Designing a nanobody against a tail terminator

The target is a tail terminator, a protein that caps a bacteriophage tail, and the sequence used here may be just one domain of it. The binding site combines a short piece of helix, the loop that follows it, neighboring strands and the end of the chain.

Target sequence: MPRIVPASVDEWLVPHLRRSLRAEGIDAQVDVVEPPTLDAPLARPLVVVRMDGGAQSSPLTFSCQVGISVLAGARQNDALARRVASLVYAAATDMEIVLASGSPITAVDYGACTTPVGVSDDQDVARRYMTVSYLVVGSW

Starting nanobody (VHH) sequence: QVQLVETGGGLVQPGGSLRLSCTASGFTFGLSLATWYRQAPGKQRELVAVINPAGDRINYTDSVRGRFTISRDNTKNMVYLQMNSLKPEDTAVYYCNVLLNESWGQGTQVTVSS

Here is the predicted structure of the unmutated complex.
Amino acid sequence: MPRIVPASVDEWLVPHLRRSLRAEGIDAQVDVVEPPTLDAPLARPLVVVRMDGGAQSSPLTFSCQVGISVLAGARQNDALARRVASLVYAAATDMEIVLASGSPITAVDYGACTTPVGVSDDQDVARRYMTVSYLVVGSW
Amino acid sequence: QVQLVETGGGLVQPGGSLRLSCTASGFTFGLSLATWYRQAPGKQRELVAVINPAGDRINYTDSVRGRFTISRDNTKNMVYLQMNSLKPEDTAVYYCNVLLNESWGQGTQVTVSS
């Protein structure tokens, strides 16, 4: 029996989110690492995708929790962050991602997803945080 | 309830070919990860091949790589296993399954014998 390794979901998800936002007319930075300092107020949205772990759920599959932060605008002006976060959530939970080319995602676990909420930031930026949860196929 | 029906098995000579078919119905995971397993007499059921819903993430156990091809037709809710260059070691009952389904069909017998 071959060794089954966990899939790197972010490698598929980051380009997917970037394309989805561009289709909505939003030029956002989508990345897996948040810069240690921000040029606040941000000139364009920043979306940070972080793999939050998971568990092996069968010989072939893994649960996968993904944390997504959306940073935009300023602390006192969150309109863009709210809009971008809503669009990111919709793109990340779209059932069509199961059928998308190259997708390791075989199901969205809607009951374990959390919709975007505002989160305090020490910098002058509006921040929203969400989690999405997937069942993914491993590699071998 | 998922219902799985395997067809296309038979008796062939070494070097021959068979195409197995799997029909799956009655499940919310009808476009799920699909698998083929096989079980020889007295042995544990082993994974043979796997295909994702989109049909572009595919893998095989090493003993069949290059000889077997898994494919799917999602418009017909069908999964296939093309088996070429068959060897006596491929003799088994072949089963298909889909992600998270713990029930098995009856399988289809493949016998490779000179």
């Amino acid at each position: 029996m071959p060794r089954i390794v966990p899939a790197s979901v972010d490698e598929w998800l980051v380009p997917h989110l970037r394309r989805s936002l561009r289709a909505e007319g939003i030029d956002a930075q989508v990345d897996v690492v948040e810069p240690p300092t921000l040029d606040a107020p941000l000139a364009r949205p920043l979306v940070v995708v972080r793999m939050d772990g998971g568990a092996q759920s069968s010989p072939l599959t893994f649960s996968c929790q993904v944390g997504i932060s959306v940073l935009a605008g300023a602390r006192q002006n969150d309109a863009l962050a709210r809009r971008v976060a809503s669009l990111v959530y919709a793109a990340a939970t779209d059932m069509e991602i199961v059928l998308a080319s190259g997708s390791p995602i075989t199901a969205v676990d809607y009951g374990a997803c959390t919709t975007p909420v505002g989160v305090s930031d020490d910098q002058d930026v509006a921040r929203r945080y969400m989690t999405v949860s997937y069942l993914v196929v491993g590699s071998w | 309830q998922v219902q799985l029906v395997e067809t296309g098995g038979g008796l062939v000579q070494p070097g021959g070919s068979l195409r197995l078919s799997c029909t799956a119905s009655g499940f919310t995971f009808g476009l799920s990860l699909a698998t083929w397993y096989r079980q020889a007499p007295g042995k544990q059921r082993e994974l043979v091949a796997v295909i994702n819903p989109a049909g572009d993430r595919i893998n095989y156990t090493d003993s069949v790589r290059g000889r077997f091809t898994i494919s799917r037709d999602n418009t017909k809710n069908m999964v296939y296993l093309q088996m070429n260059s068959l060897k006596p070691e491929d003799t088994a009952v072949y089963y298909c399954n889909v992600l998270l389904n713990e029930s098995w069909g009856q399988g289809t017998q493949v016998t490779v014998s000179s």

Numbering is sequential along each chain, without an antibody scheme. Every structure and every effect on binding described here comes from computation, not from experiment.

At the start, binder L31 and A54 lie against target L99, and binder P53 against target V98, both in the helix. N52, D56 and R57 of the binder's CDR2 meet the target loop from S101 to P104. Binder L47, V50 and N59 gather around target W140. Binder L33, in CDR1, touches target L60, T106 and V137, while the binder's own L99, in CDR3, reaches target T61 and L135. Each mutant is compared with the parent sequence, meaning the best design so far, and all substitutions are in the binder.

The first mutant changes L to I at position 33 and R to S at position 57, and predicted affinity falls. Isoleucine branches closer to the backbone than leucine, and serine is probably too short to cover target G102 and P104 as arginine does. Either could matter, but the mutant has no reliable modelled placement to tell us.

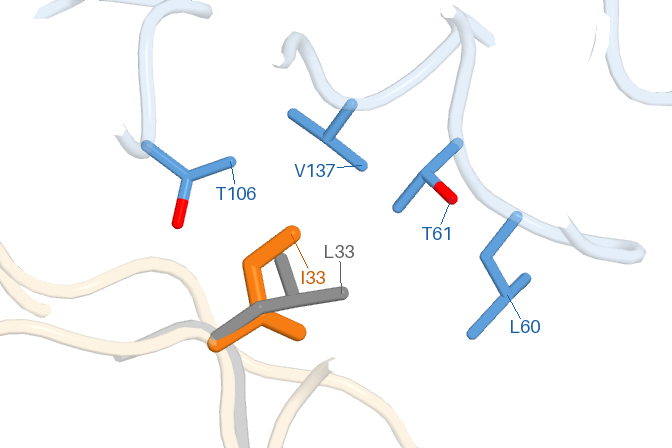
L to I at position 33 is shown near target L60, T61, T106 and V137, with the old side chain gray, the new one orange and target residues blue. In every panel, a dashed line is a polar contact in that particular model; some don't hold up in repeat predictions, and the text doesn't count them.

With L to V at position 33 and L to E at position 100, in CDR3, computed binding goes up. The smaller valine keeps target T106 and V137 but gives up target L60, which binder L99 picks up as it leaves target L135. Binder R57 trades packing against target G102 for a hydrogen bond to the backbone of target V137. Position 100 only grazes target L135 with either residue. The gain may reflect this resettling, and both substitutions enter the parent sequence.

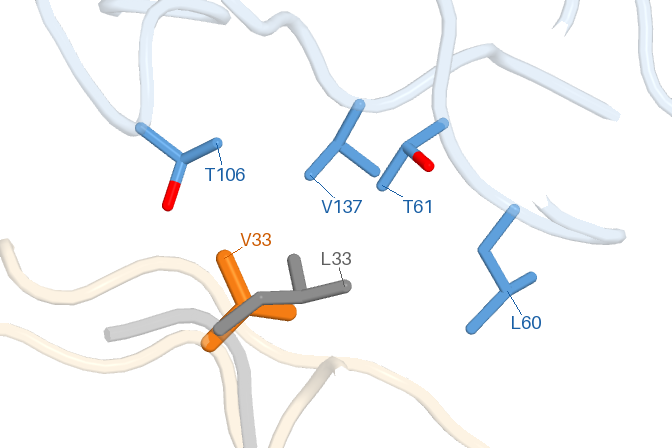
L to V at position 33 is shown with target L60, T61, T106 and V137.

Changing S to N at position 32 and V to F at position 33 raises predicted affinity. Phenylalanine retains target T106 and V137 and extends to P104, whose ring is a good partner for an aromatic face. Binder N32 brushes target T106, where serine had no lasting contact. Fuller coverage of this patch is a plausible explanation, although the two effects are not separated. Both substitutions are carried forward.

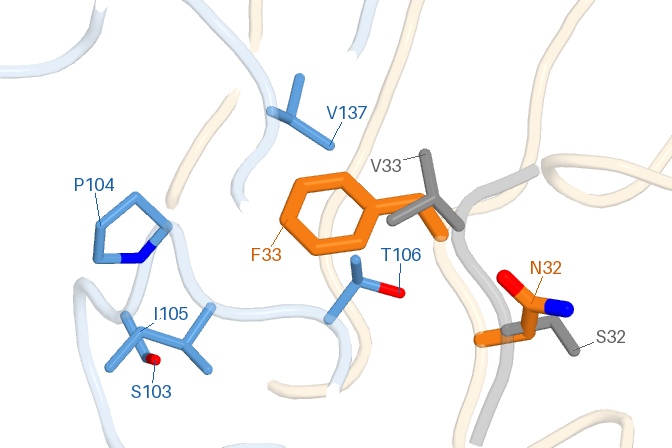
V to F at position 33 and S to N at position 32 appear beside target P104, T106 and V137.

The next mutant has N to Q at position 52, R to V at position 57 and N to F at position 59. Computed binding goes down sharply. In the parent sequence, N52 and R57 hydrogen bond to the target backbone at S103 and G102, respectively, and N59 rests on target W140. Glutamine moves the amide outward and a valine side chain cannot hydrogen bond, so the hold on the loop may suffer, but no dependable structure emerges.

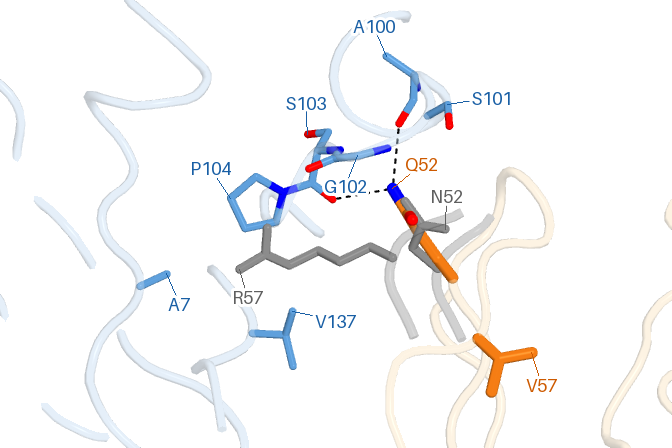
N to Q at position 52 and R to V at position 57 are shown along target A100 to P104.

Combining L to G at position 31, A to L at position 54 and N to F at position 59 makes predicted affinity fall steeply. Glycine removes a side chain that leans on target L99, leucine adds bulk where alanine skims target L99 to S101, and phenylalanine replaces a polar neighbor of target W140. With the mutant's placement uncertain, the cause stays open.

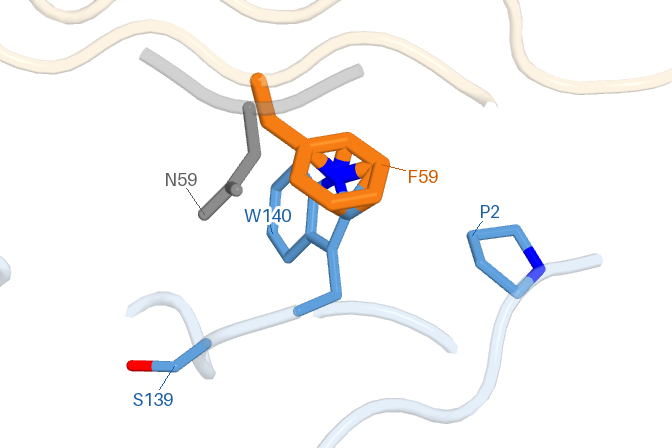
N to F at position 59 is shown with target P2, S139 and W140.

For N to A at position 52 with D to T at position 56, computed binding goes far down. Alanine cannot make the asparagine side chain's bond to the backbone of target S103. Binder D56 hydrogen bonds to target S101 and the backbone of G102, an arrangement that branched threonine may not reproduce. This reasoning rests on the parent, since the mutant's complex is not predicted with confidence.

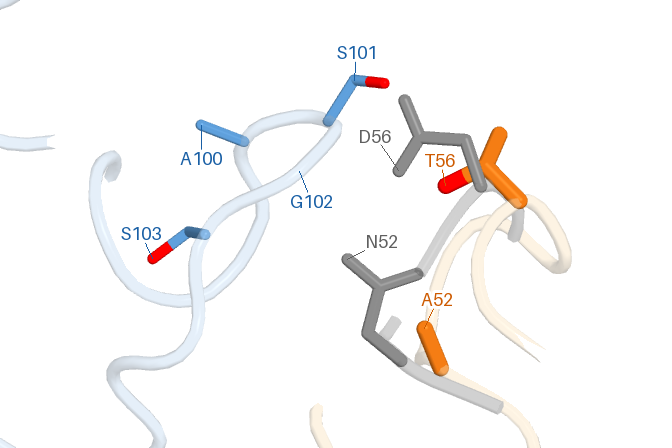
D to T at position 56 and N to A at position 52 appear with target A100 to S103.

Another mutant carries G to M at position 30, P to Y at position 53 and N to T at position 59, and its predicted affinity falls. Methionine finds no stable partner, tyrosine keeps target L99 but loses proline's contact with V98, and threonine still touches target W140. Binder N32 gains a hydrogen bond to target T106, but the backbone of binder Y60 loses one to target W140, and some packing on target G102 and L60 disappears. The scattered losses seem to outweigh the gain.

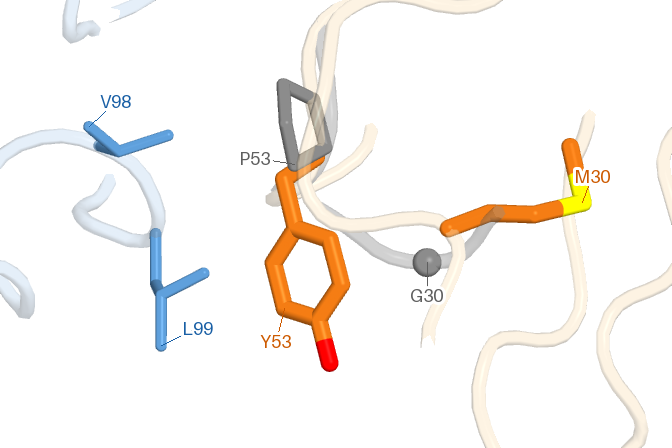
P to Y at position 53 and G to M at position 30 are shown near target V98 and L99.

With D to S at position 56 and R to K at position 57, computed binding drops a long way. No convincing complex is found. Serine may be too short to bridge target S101 and G102, and lysine keeps arginine's charge without the flat end group that may suit target G102 and P104.

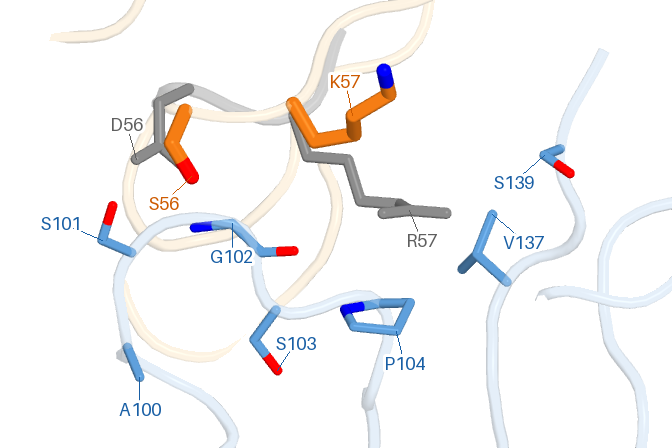
R to K at position 57 and D to S at position 56 are laid onto the parent's pose beside target A100 to P104.

Pairing F to L at position 33 with N to S at position 52 brings a large fall in predicted affinity. Leucine did not reach target P104 in the starting design, and serine may fall short of the backbone of target S103. The mutant cannot be placed reliably, so both explanations are inferences.

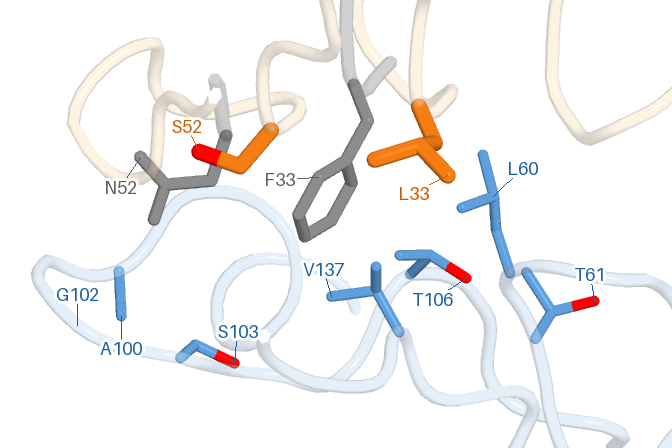
F to L at position 33 and N to S at position 52 appear with target L60, S103, T106 and V137.

After L to G at position 31, F to Y at position 33 and P to E at position 53, computed binding goes down heavily. The binding geometry is unresolved, but all three substitutions reduce nonpolar character. Glycine withdraws packing from target L99, tyrosine brings a hydroxyl toward target P104, T106 and V137, and glutamate would put a charge beside target V98 and L99.

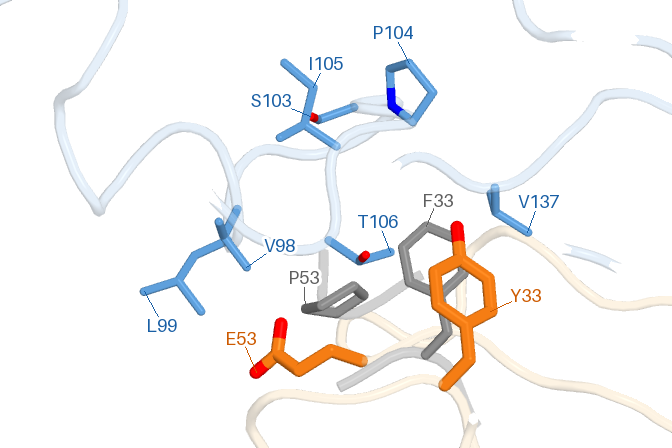
F to Y at position 33 and P to E at position 53 are shown with target V98, L99, P104, T106 and V137.

The next mutant has R to Y at position 57, N to R at position 59 and L to I at position 99. Predicted affinity rises. The tyrosine lies along target G102, S103 and P104 and hydrogen bonds to the backbone of G138, linking the loop to the chain's end. The long arginine keeps the packing on target W140 and adds hydrogen bonds to that residue's backbone and to S139. Isoleucine holds target L60 and T61 while exchanging T106 for V137, and binder E100 settles against target L135. The added bonds plausibly help, and all three substitutions join the parent sequence.

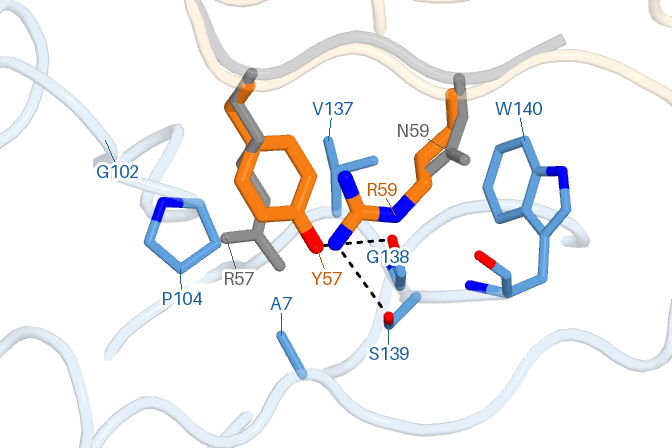
R to Y at position 57 and N to R at position 59 appear with target G102, P104 and V137 to W140.

On its own, N to E at position 52 sends computed binding far down. Asparagine can donate a hydrogen bond to the backbone of target S103, whereas glutamate is longer, charged and unable to donate. That mismatch is a likely cause, although there is no trustworthy structure of the mutant complex.

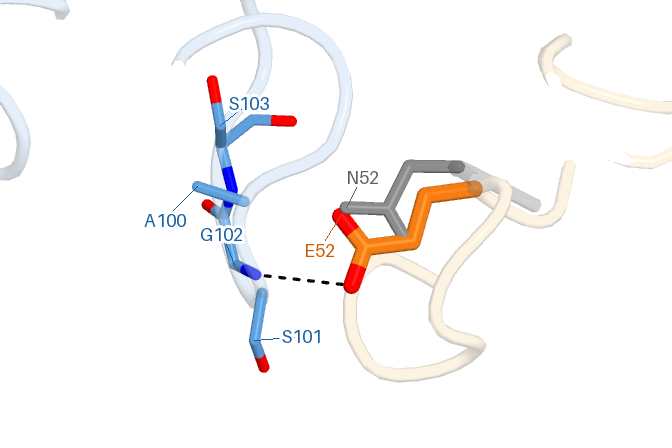
N to E at position 52 is shown beside target A100 to S103.

Changing F to Y at position 29, in CDR1, makes predicted affinity rise. Neither ring has a persistent target contact, so direct packing does not explain the result. Nearby, binder N32 now packs against target T106 and bonds to its backbone. Binder I99 shifts from target V137 to T106, and binder E100 loses a hydrogen bond to target T61. The tyrosine may act by adjusting CDR1, and it is kept.

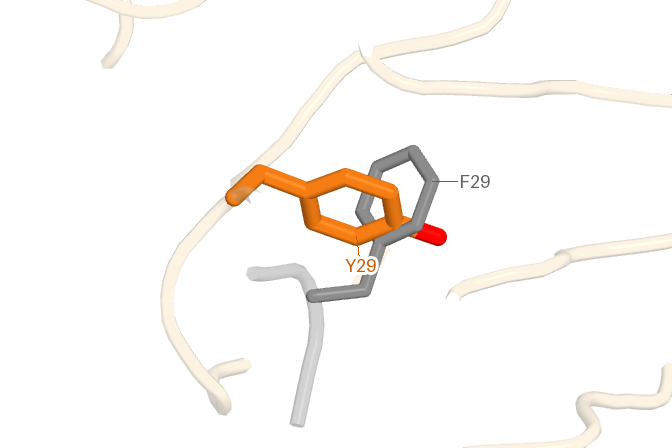
F to Y at position 29 is shown with the old binder laid onto the new pose and no target residue close enough to draw.

With Y to T at position 57, computed binding goes down sharply. Threonine hardly reaches target G102, giving up the ring's packing along the loop and the bond to target G138. Binder N52 and R59 also lose their bonds to target S103 and S139, and binder P53 leaves target V98. The tyrosine therefore appears to steady its neighbors as well as making its own contacts.

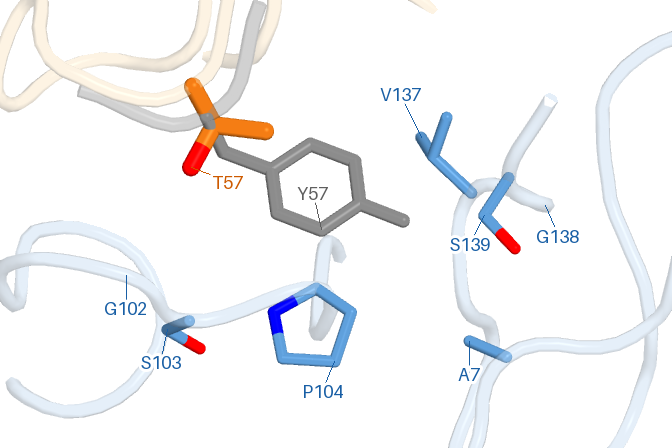
Y to T at position 57 appears with target G102 to P104 and V137 to S139.

The substitution D to N at position 56 lowers predicted affinity. Asparagine makes the same contacts with target S101 and the backbone of G102, so these do not account for the loss. Perhaps the charged carboxylate accepts stronger hydrogen bonds than the neutral amide.

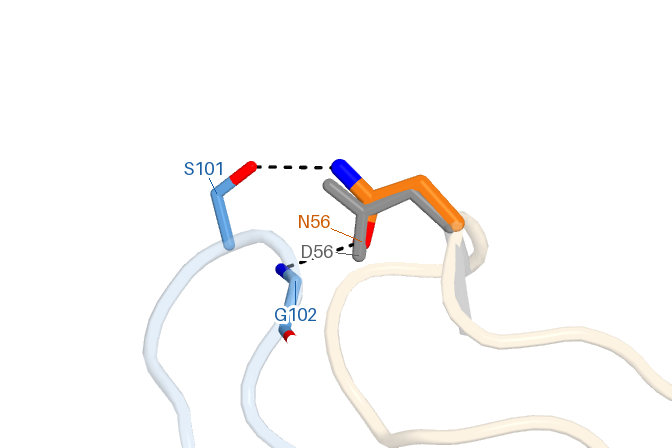
D to N at position 56 is shown with target S101 and G102.

When N to S at position 52 is made alone, predicted affinity falls greatly. The shorter serine loses the bond to the backbone of target S103 and makes only glancing contact there, while binder N32 lets go of target T106. Polarity alone seems insufficient without the right reach. This substitution may also have contributed to the earlier loss alongside F to L at position 33.

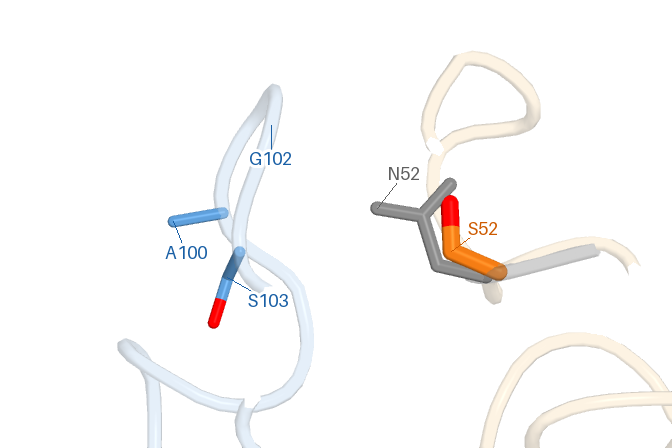
N to S at position 52 is shown with target A100, G102 and S103.

The best design overall is the mutant that introduced Y29. It also carries N32, F33, Y57, R59, I99 and E100, its interface is modelled with confidence, and its predicted affinity is far above that of the starting nanobody.

Final sequence: QVQLVETGGGLVQPGGSLRLSCTASGFTYGLNFATWYRQAPGKQRELVAVINPAGDYIRYTDSVRGRFTISRDNTKNMVYLQMNSLKPEDTAVYYCNVIENESWGQGTQVTVSS

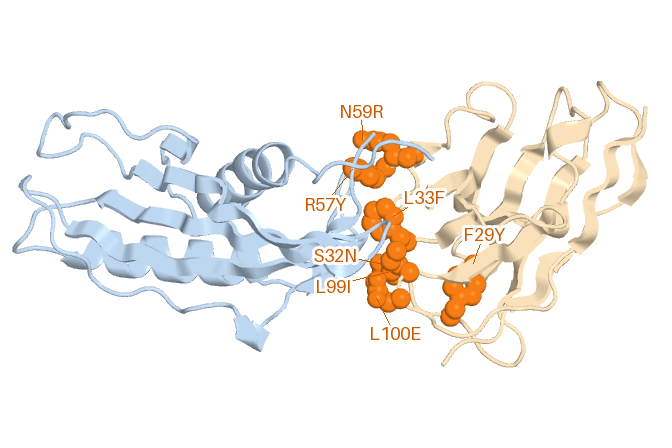
The whole final complex is shown with the target pale blue, the binder pale orange and the side chains that differ from the start as orange spheres.

Against this target, the predictions favor a CDR2 closely matched to the backbone of the target loop from S101 to P104. Single substitutions support asparagine at binder position 52, aspartate at 56 and the broad, hydrogen-bonding ring of tyrosine at 57, along with an apparently indirect benefit from tyrosine at 29. Combined substitutions suggest phenylalanine at 33 over target P104, T106 and V137, asparagine at 32 beside target T106, and arginine at 59 for target S139 and W140. Nonpolar binder residues complete the modelled interface, with L47 and V50 at target W140, P53 on the helix and I99 near target L60 and T61. The predictions disfavor shortening or charging position 52, shrinking 57 and neutralizing 56. Less certainly, because these were changed only in combinations, they also argue against glycine at 31 and against replacing the proline at 53.